A minibinder against a Rimavirus minor tail protein

A tyrosine sits on a loop of the Rimavirus minor tail protein, close to an aspartate and beside a strand whose backbone is available for pairing. This site was the target of a 90-residue minibinder. All structures and binding changes described here came from computational prediction, and none was measured.

Target sequence: MATVTTTPVVLNVGSQLIQNLGPDDLYVGQSYSDGTPTVTTANGIRLSVGESISYNNQNTKPSVVSSGTSEVRTMHSVTGVYLASAPAPAPAV

Starting binder: SKTFTKELTLPVGDYEVTLIDRYERDGDRTPRQFTLRIRDLKDPKRSILVLSDDPQIALSVAEQELRQSGNPLRDELIAAARELIREANQ

Predicted structure:
């Protein structure tokens, strides 16, 4: 879990699911090849509270920035792996 | 840096499939960025978002997420996503 503010940062983790726990919007992008953040609130993929994005970029780590303050959860430790062989969960009811 | 963004969208039932294709012209400091969004218009919090530098990876991850949730429109949603990728690549 990490707190993201209006200052862009790079998440130093491999391929992951990134979830915005709020309260403010989170913006997600790539990083530059030198490891600096690319993302702004103008160019990033916006996640409202509760939304998630699967980051599966083989060459760069994700960069993130908040429109204010966002708690960020990361899940998934497997970098670059397709999940094609996992069975579909059966829906309840 | 000079960044270009193209958004392509197709409706599929109660879903909206969007491909966001972003790249830097001149210098090419970051890989081309594909973001595939399958938005559930009746419950946007259940939307699928995948970001990758490879559109086939984005497609494969989205298909797996749709399979795992048991989405009955999986084939149609993936077909729409594939068409948007084709359109983006011309």
């Amino acid at each position: 879990m990490a707190t993201v503010t209006t200052t862009p940062v790079v998440l130093n983790v491999g391929s992951q699911l990134i979830q915005n726990l709020g309260p403010d919007d989170l913006y997600v992008g790539q990083s530059y090849s030198d490891g600096t953040p690319t993302v702004t609130t103008a160019n990033g993929i916006r996640l409202s509270v509760g939304e998630s994005i699967s980051y599966n970029n083989q060459n760069t780590k994700p960069s993130v920035v908040s429109s204010g303050t966002s708690e960020v959860r990361t899940m998934h430790s497997v970098t670059g792996v397709y999940l094609a062989s996992a069975p579909a969960p059966a829906p309840a009811v | 840096s000079k960044t270009f963004t193209k958004e392509l969208t197709l409706p599929v039932g109660d879903y909206e499939v969007t491909l966001i294709d972003r790249y830097e012209r001149d210098g090419d400091r970051t890989p081309r960025q594909f973001t595939l969004r399958i938005r559930d218009l009746k419950d946007p919090k259940r939307s699928i978002l995948v970001l990758s530098d490879d559109p086939q990876i984005a497609l494969s991850v989205a298909e797996q997420e749709l399979r795992q949730s048991g989405n009955p429109l999986r084939d149609e949603l993936i077909a729409a996503a594939r068409e948007l990728i084709r359109e983006a690549n011309q």

In the starting model, the binder's fourth strand ran along target I53 to N56, with binder L49 and L51 supplying backbone hydrogen bonds and hydrophobic packing. On the third strand, binder R29 lay against target Y32 and formed a salt bridge with target D34. Each mutant was compared with its parent, the best design up to that point.

The effect of V50L/D53T/Q68N was a large predicted drop in target engagement. Binder V50 had rested on target S54, and binder D53 had packed against target N57 and hydrogen-bonded to N59. The mutant could not be placed reliably, so disruption of the paired strand was only a possible explanation.

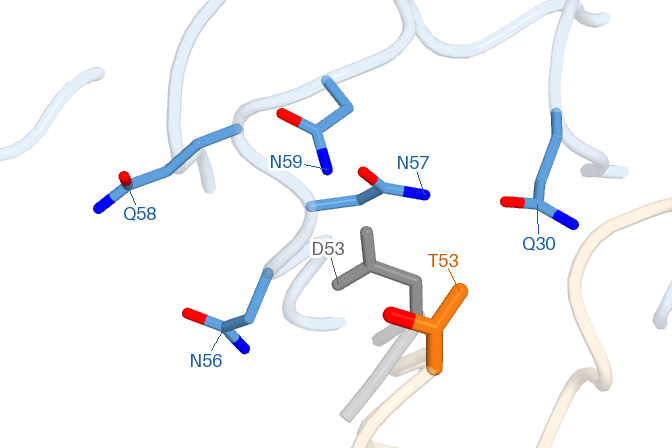
D53T near target N56, N57 and N59, with the old side chain gray, the new one orange and target residues blue. In every panel, a dashed line is a polar contact in that particular model; the text goes by what most predictions agree on, which may be fewer bonds.

Put simply, R29S/L49W/V61N was predicted to make the binder hold far less tightly. The tryptophan reached additional target residues, I45, L47 and E51, but serine gave up the arginine's hold on target Y32 and D34, and asparagine only grazed target N56. The extra surface at one position apparently could not offset the losses elsewhere.

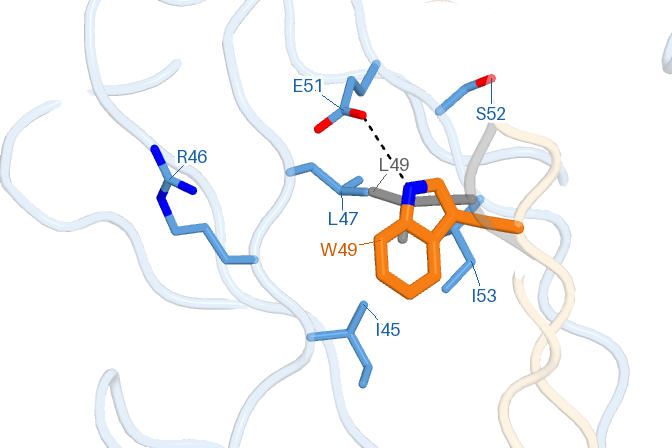
L49W beside target I45, L47, E51 and I53.

With T30L/Q33K/I57F, the modelled complex was likely much looser than the parent's. The original side chains had touched target Y32, Q30, and Q58 with Y82, respectively. All the replacements were larger and may have crowded the interface, but no dependable structure emerged to show it.

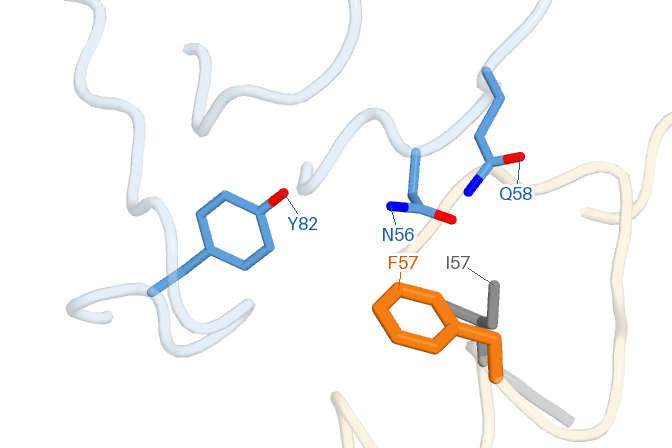
I57F near target N56, Q58 and Y82.

Modelling suggested that, with R29W/L51Y/I57Y, the binder lost much of its affinity. Again its position was unresolved. Tryptophan could not replace the salt bridge to target D34, and tyrosine may have fitted poorly where binder L51 had nestled against target I53 and Y55.

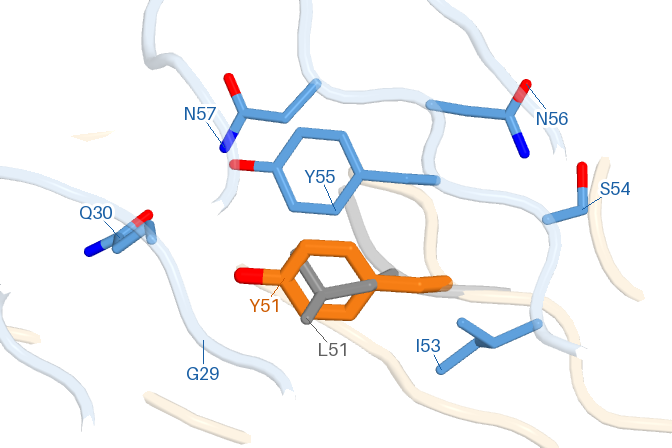
L51Y beside target I53, Y55 and N57.

Introducing P31L/D43P/L49I increased the predicted affinity. The binder shifted, and position 31 exchanged target Q30 and T60 for Y32 and T38, while binder T30 left the tyrosine. Leucine plausibly covered the aromatic ring well, and unlike proline it offers a backbone NH to its strand. Binder I49 preserved the packing on target I53 and the pairing with S54, and binder P43 stayed clear of the target. The three edits were carried forward together.

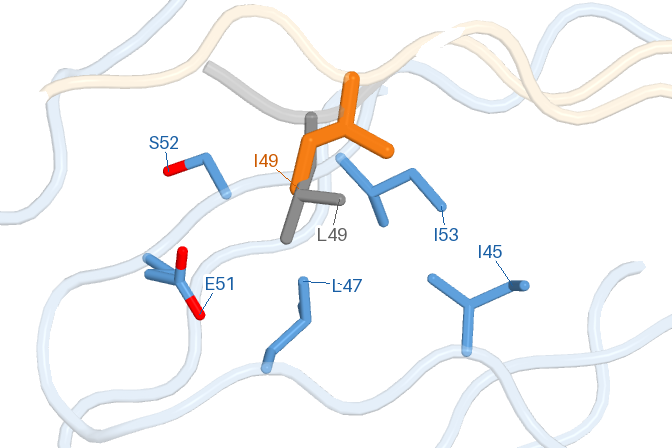
L49I beside target I45, L47 and I53.

When E24L/Q33S/S52H was introduced, the computed complex was far weaker. Binder L24 settled on target Y32 and T38, which the glutamate had only brushed. Binder S33 still touched target Q30, and H52 added packing on target N56. However, the binder moved, L31 lost target Y32, and V61 lost target N56. The new contacts seemed to displace established ones.

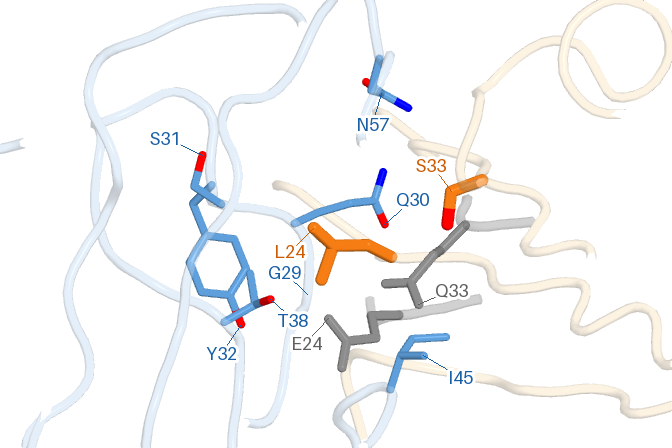
E24L and Q33S near target Q30, Y32 and T38.

For R39Y/D53N/L66A, predicted engagement fell below the parent's. Binder N53 still lay against target N57 but lacked the aspartate's hydrogen bond to target N59. Positions 39 and 66 had no lasting contact before or after. Binder R37 gained a salt bridge to target E51, which apparently did not compensate for that bond and for binder V61 leaving target N56.

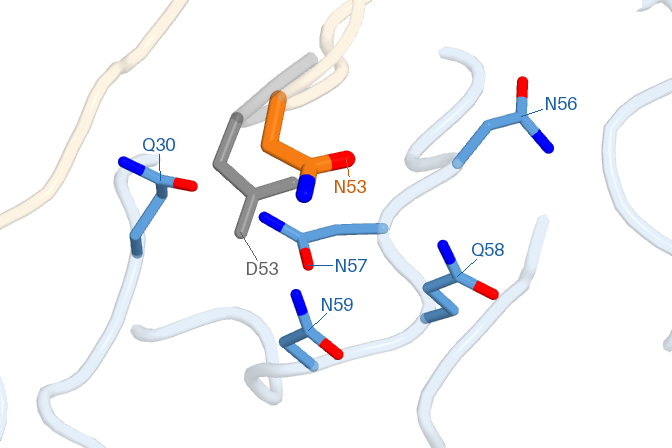
D53N beside target N57, Q58 and N59.

F4R/D28P/P55A/Q64R was expected to make the binder grip more tightly, and this mutant became the parent. The contacts did not explain the gain: none of the new residues touched the target consistently, and position 64 lost its packing on target T79. An effect on the binder's own shape, such as proline stiffening the loop before R29, was possible.

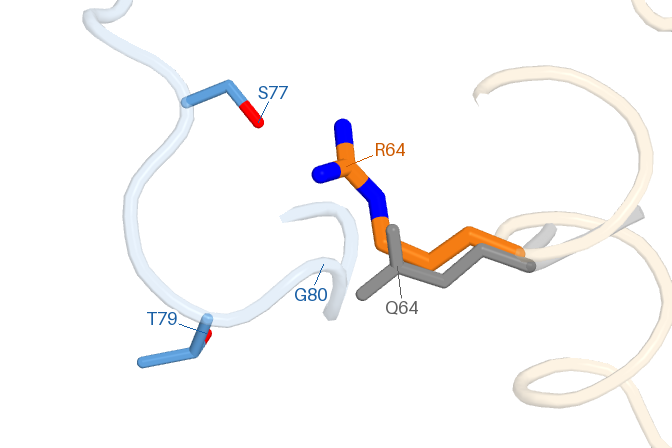
Q64R near target S77, T79 and G80.

The predicted complex bearing L31I/S52A/R64K was likely about as tight as the parent's, and the edits were not kept. Binder I31 covered target Q30, Y32 and T38 just as leucine now did. Binder A52 traded a hydrogen bond to the backbone of target N56 for packing on that residue, and position 64 remained out of contact. Either branched aliphatic side chain seemed to suit position 31.

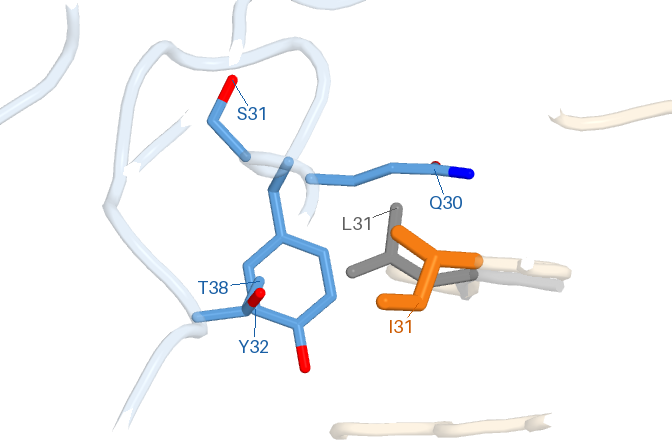
L31I beside target Q30, Y32 and T38.

In the model, T30S/E65M/S69A gained affinity for the target, and these edits were carried forward. Positions 30 and 65 only skimmed target Y32 and S54, as before, while binder A69 came into light contact with target V93. Binder Y15 and I48 now packed against that valine, and binder S52 against target N56. A less polar helix face may have helped the target's C-terminal end settle onto the binder, although no single edit could be credited.

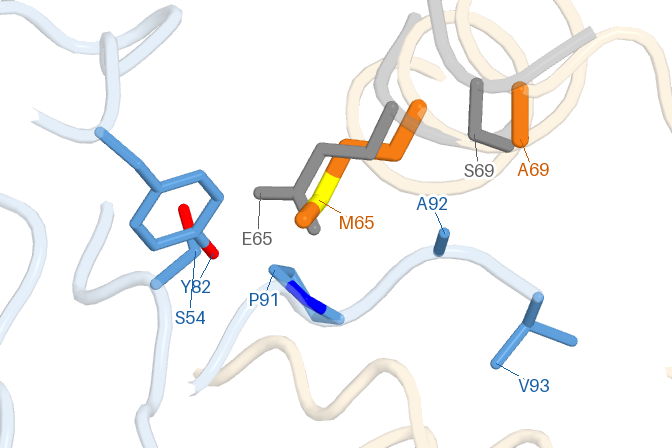
E65M and S69A near target S54, A92 and V93.

Introducing T35I/I38S/V61I decreased the computed affinity. The new isoleucines kept their predecessors' partners, target I45 and N56. Binder I38, however, had been at the edge of target V93, and serine did not reach it. Binder Y15 and I48 also lost the valine, suggesting that its hydrophobic seat had loosened.

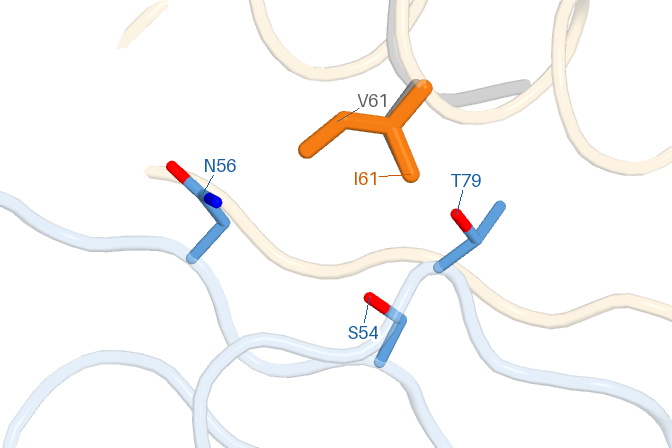
V61I near target S54, N56 and T79.

With L31K/R32Q/I48E/I57V, the predicted complex was much weaker and had no settled arrangement. The edits put charges where binder L31 had covered target Y32 and binder I48 had supported target V93. Burying a charge is costly, which may have mattered more than changing binder R32, bonded to target Q30 through its backbone, or the lightly engaged I57.

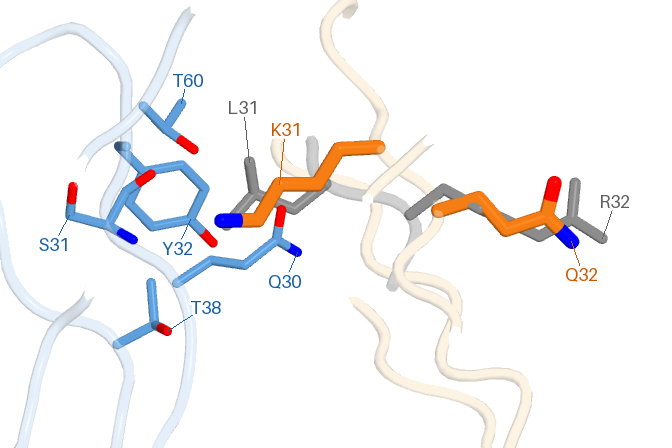
L31K and R32Q laid onto the parent's pose, near target Q30, Y32 and T38.

The effect of R29K/R32S/I49Q was reduced engagement in the prediction. Lysine kept target Y32 and D34 but missed the hydrogen bond that arginine's broader head had made to target T36. Binder S32 and Q49 retained the earlier contacts, although glutamine brought a polar group to the hydrophobic target I53. The packing around target V93 was also lost.

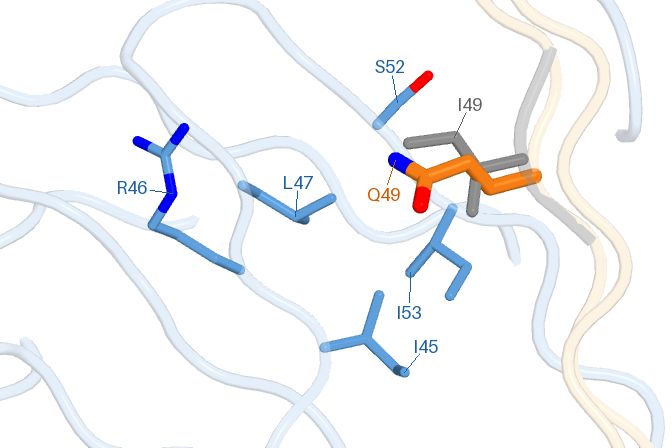
I49Q beside target I45, L47 and I53.

Q33Y/F34Y/L51I/A88M was predicted to loosen the binder's hold greatly. Binder Y33 still met target Q30, binder I51 kept the leucine's partners, and positions 34 and 88 stayed away from the target. Hydrogen bonds from binder E24 to target Y32 and binder R32 to target Q30 disappeared while other contacts formed, which only partly accounted for so large a decline.

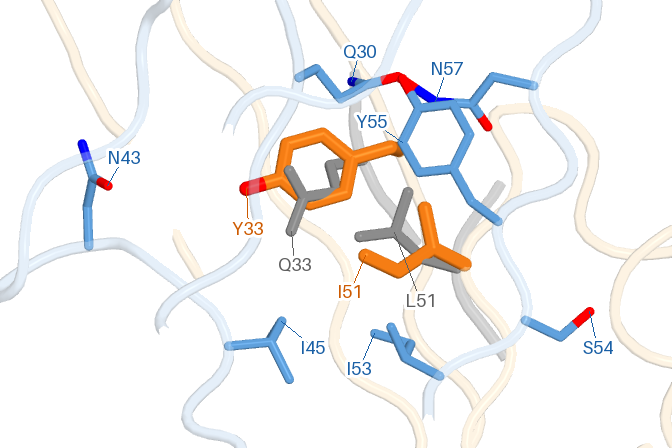
L51I and Q33Y near target Q30, I53 and Y55.

The modelled complex with R29K/I48R/L51F was likely far looser than the parent's. Phenylalanine kept the strand pairing and spread onto target G29, Q30, I45 and N57. Yet lysine held only target Y32, without the salt bridge, and binder R48, Y15 and L66 all failed to engage target V93. Wider packing at the center apparently did not repay losses on both flanks.

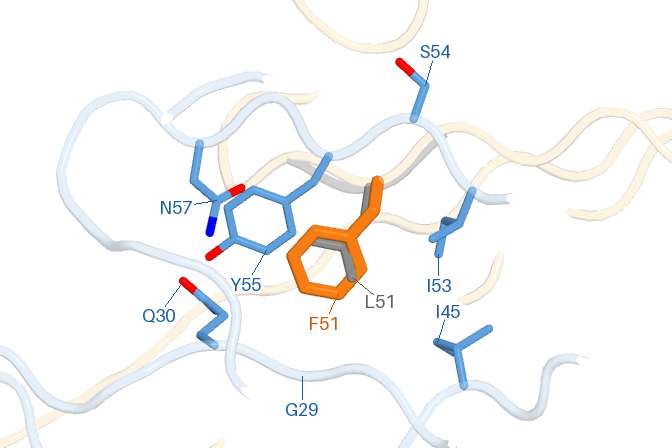
L51F among target G29, Q30, I45, I53 and Y55.

Modelling indicated that E24D/R46K/L51K cost the binder much of its affinity, leaving no reliable placement. Binder E24 had hydrogen-bonded to target Y32, which a shorter aspartate might not reach, whereas R46 had only brushed the target's C-terminal end. A charge at position 51, against target I53 and Y55, was a plausible main cause.

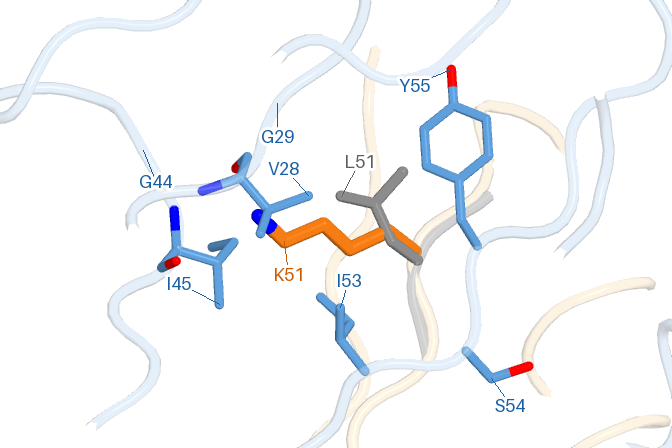
L51K laid onto the parent's pose, near target I45, I53 and Y55.

The best design combined P31L/D43P/L49I, F4R/D28P/P55A/Q64R and T30S/E65M/S69A. Its predicted binding was far better than that of the starting design, and its interface was modelled with confidence.

Final binder: SKTRTKELTLPVGDYEVTLIDRYERDGPRSLRQFTLRIRDLKPPKRSIIVLSDDAQIALSVAERMLRQAGNPLRDELIAAARELIREANQ

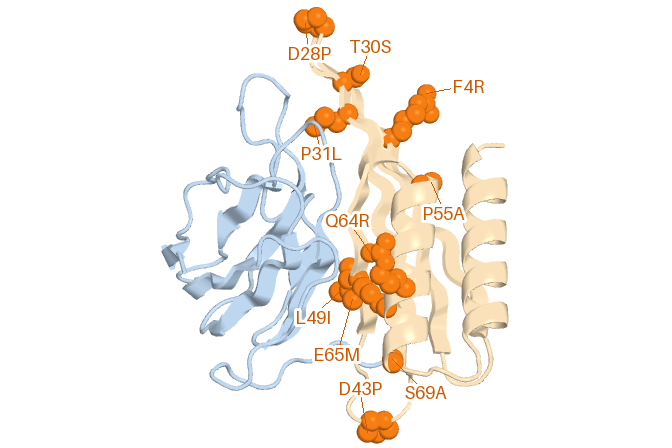
The whole final complex, with the target pale blue, the binder pale orange and side chains that differ from the start as orange spheres.

The predictions favored a binder strand paired with target S54 and N56, carrying isoleucine or leucine at position 49 and leucine at 51 against target I53 and Y55. Around target Y32, they favored leucine or isoleucine at binder position 31, glutamate at 24, and arginine at 29, which also reached target D34 and T36. Binder Y15, I48 and L66 provided a hydrophobic seat for target V93. Because edits came in groups, these preferences remained inferences. The changes to avoid appeared to be charges at binder positions 31, 48 and 51, replacement of R29 or L51, and added bulk that gained contacts at the expense of existing ones.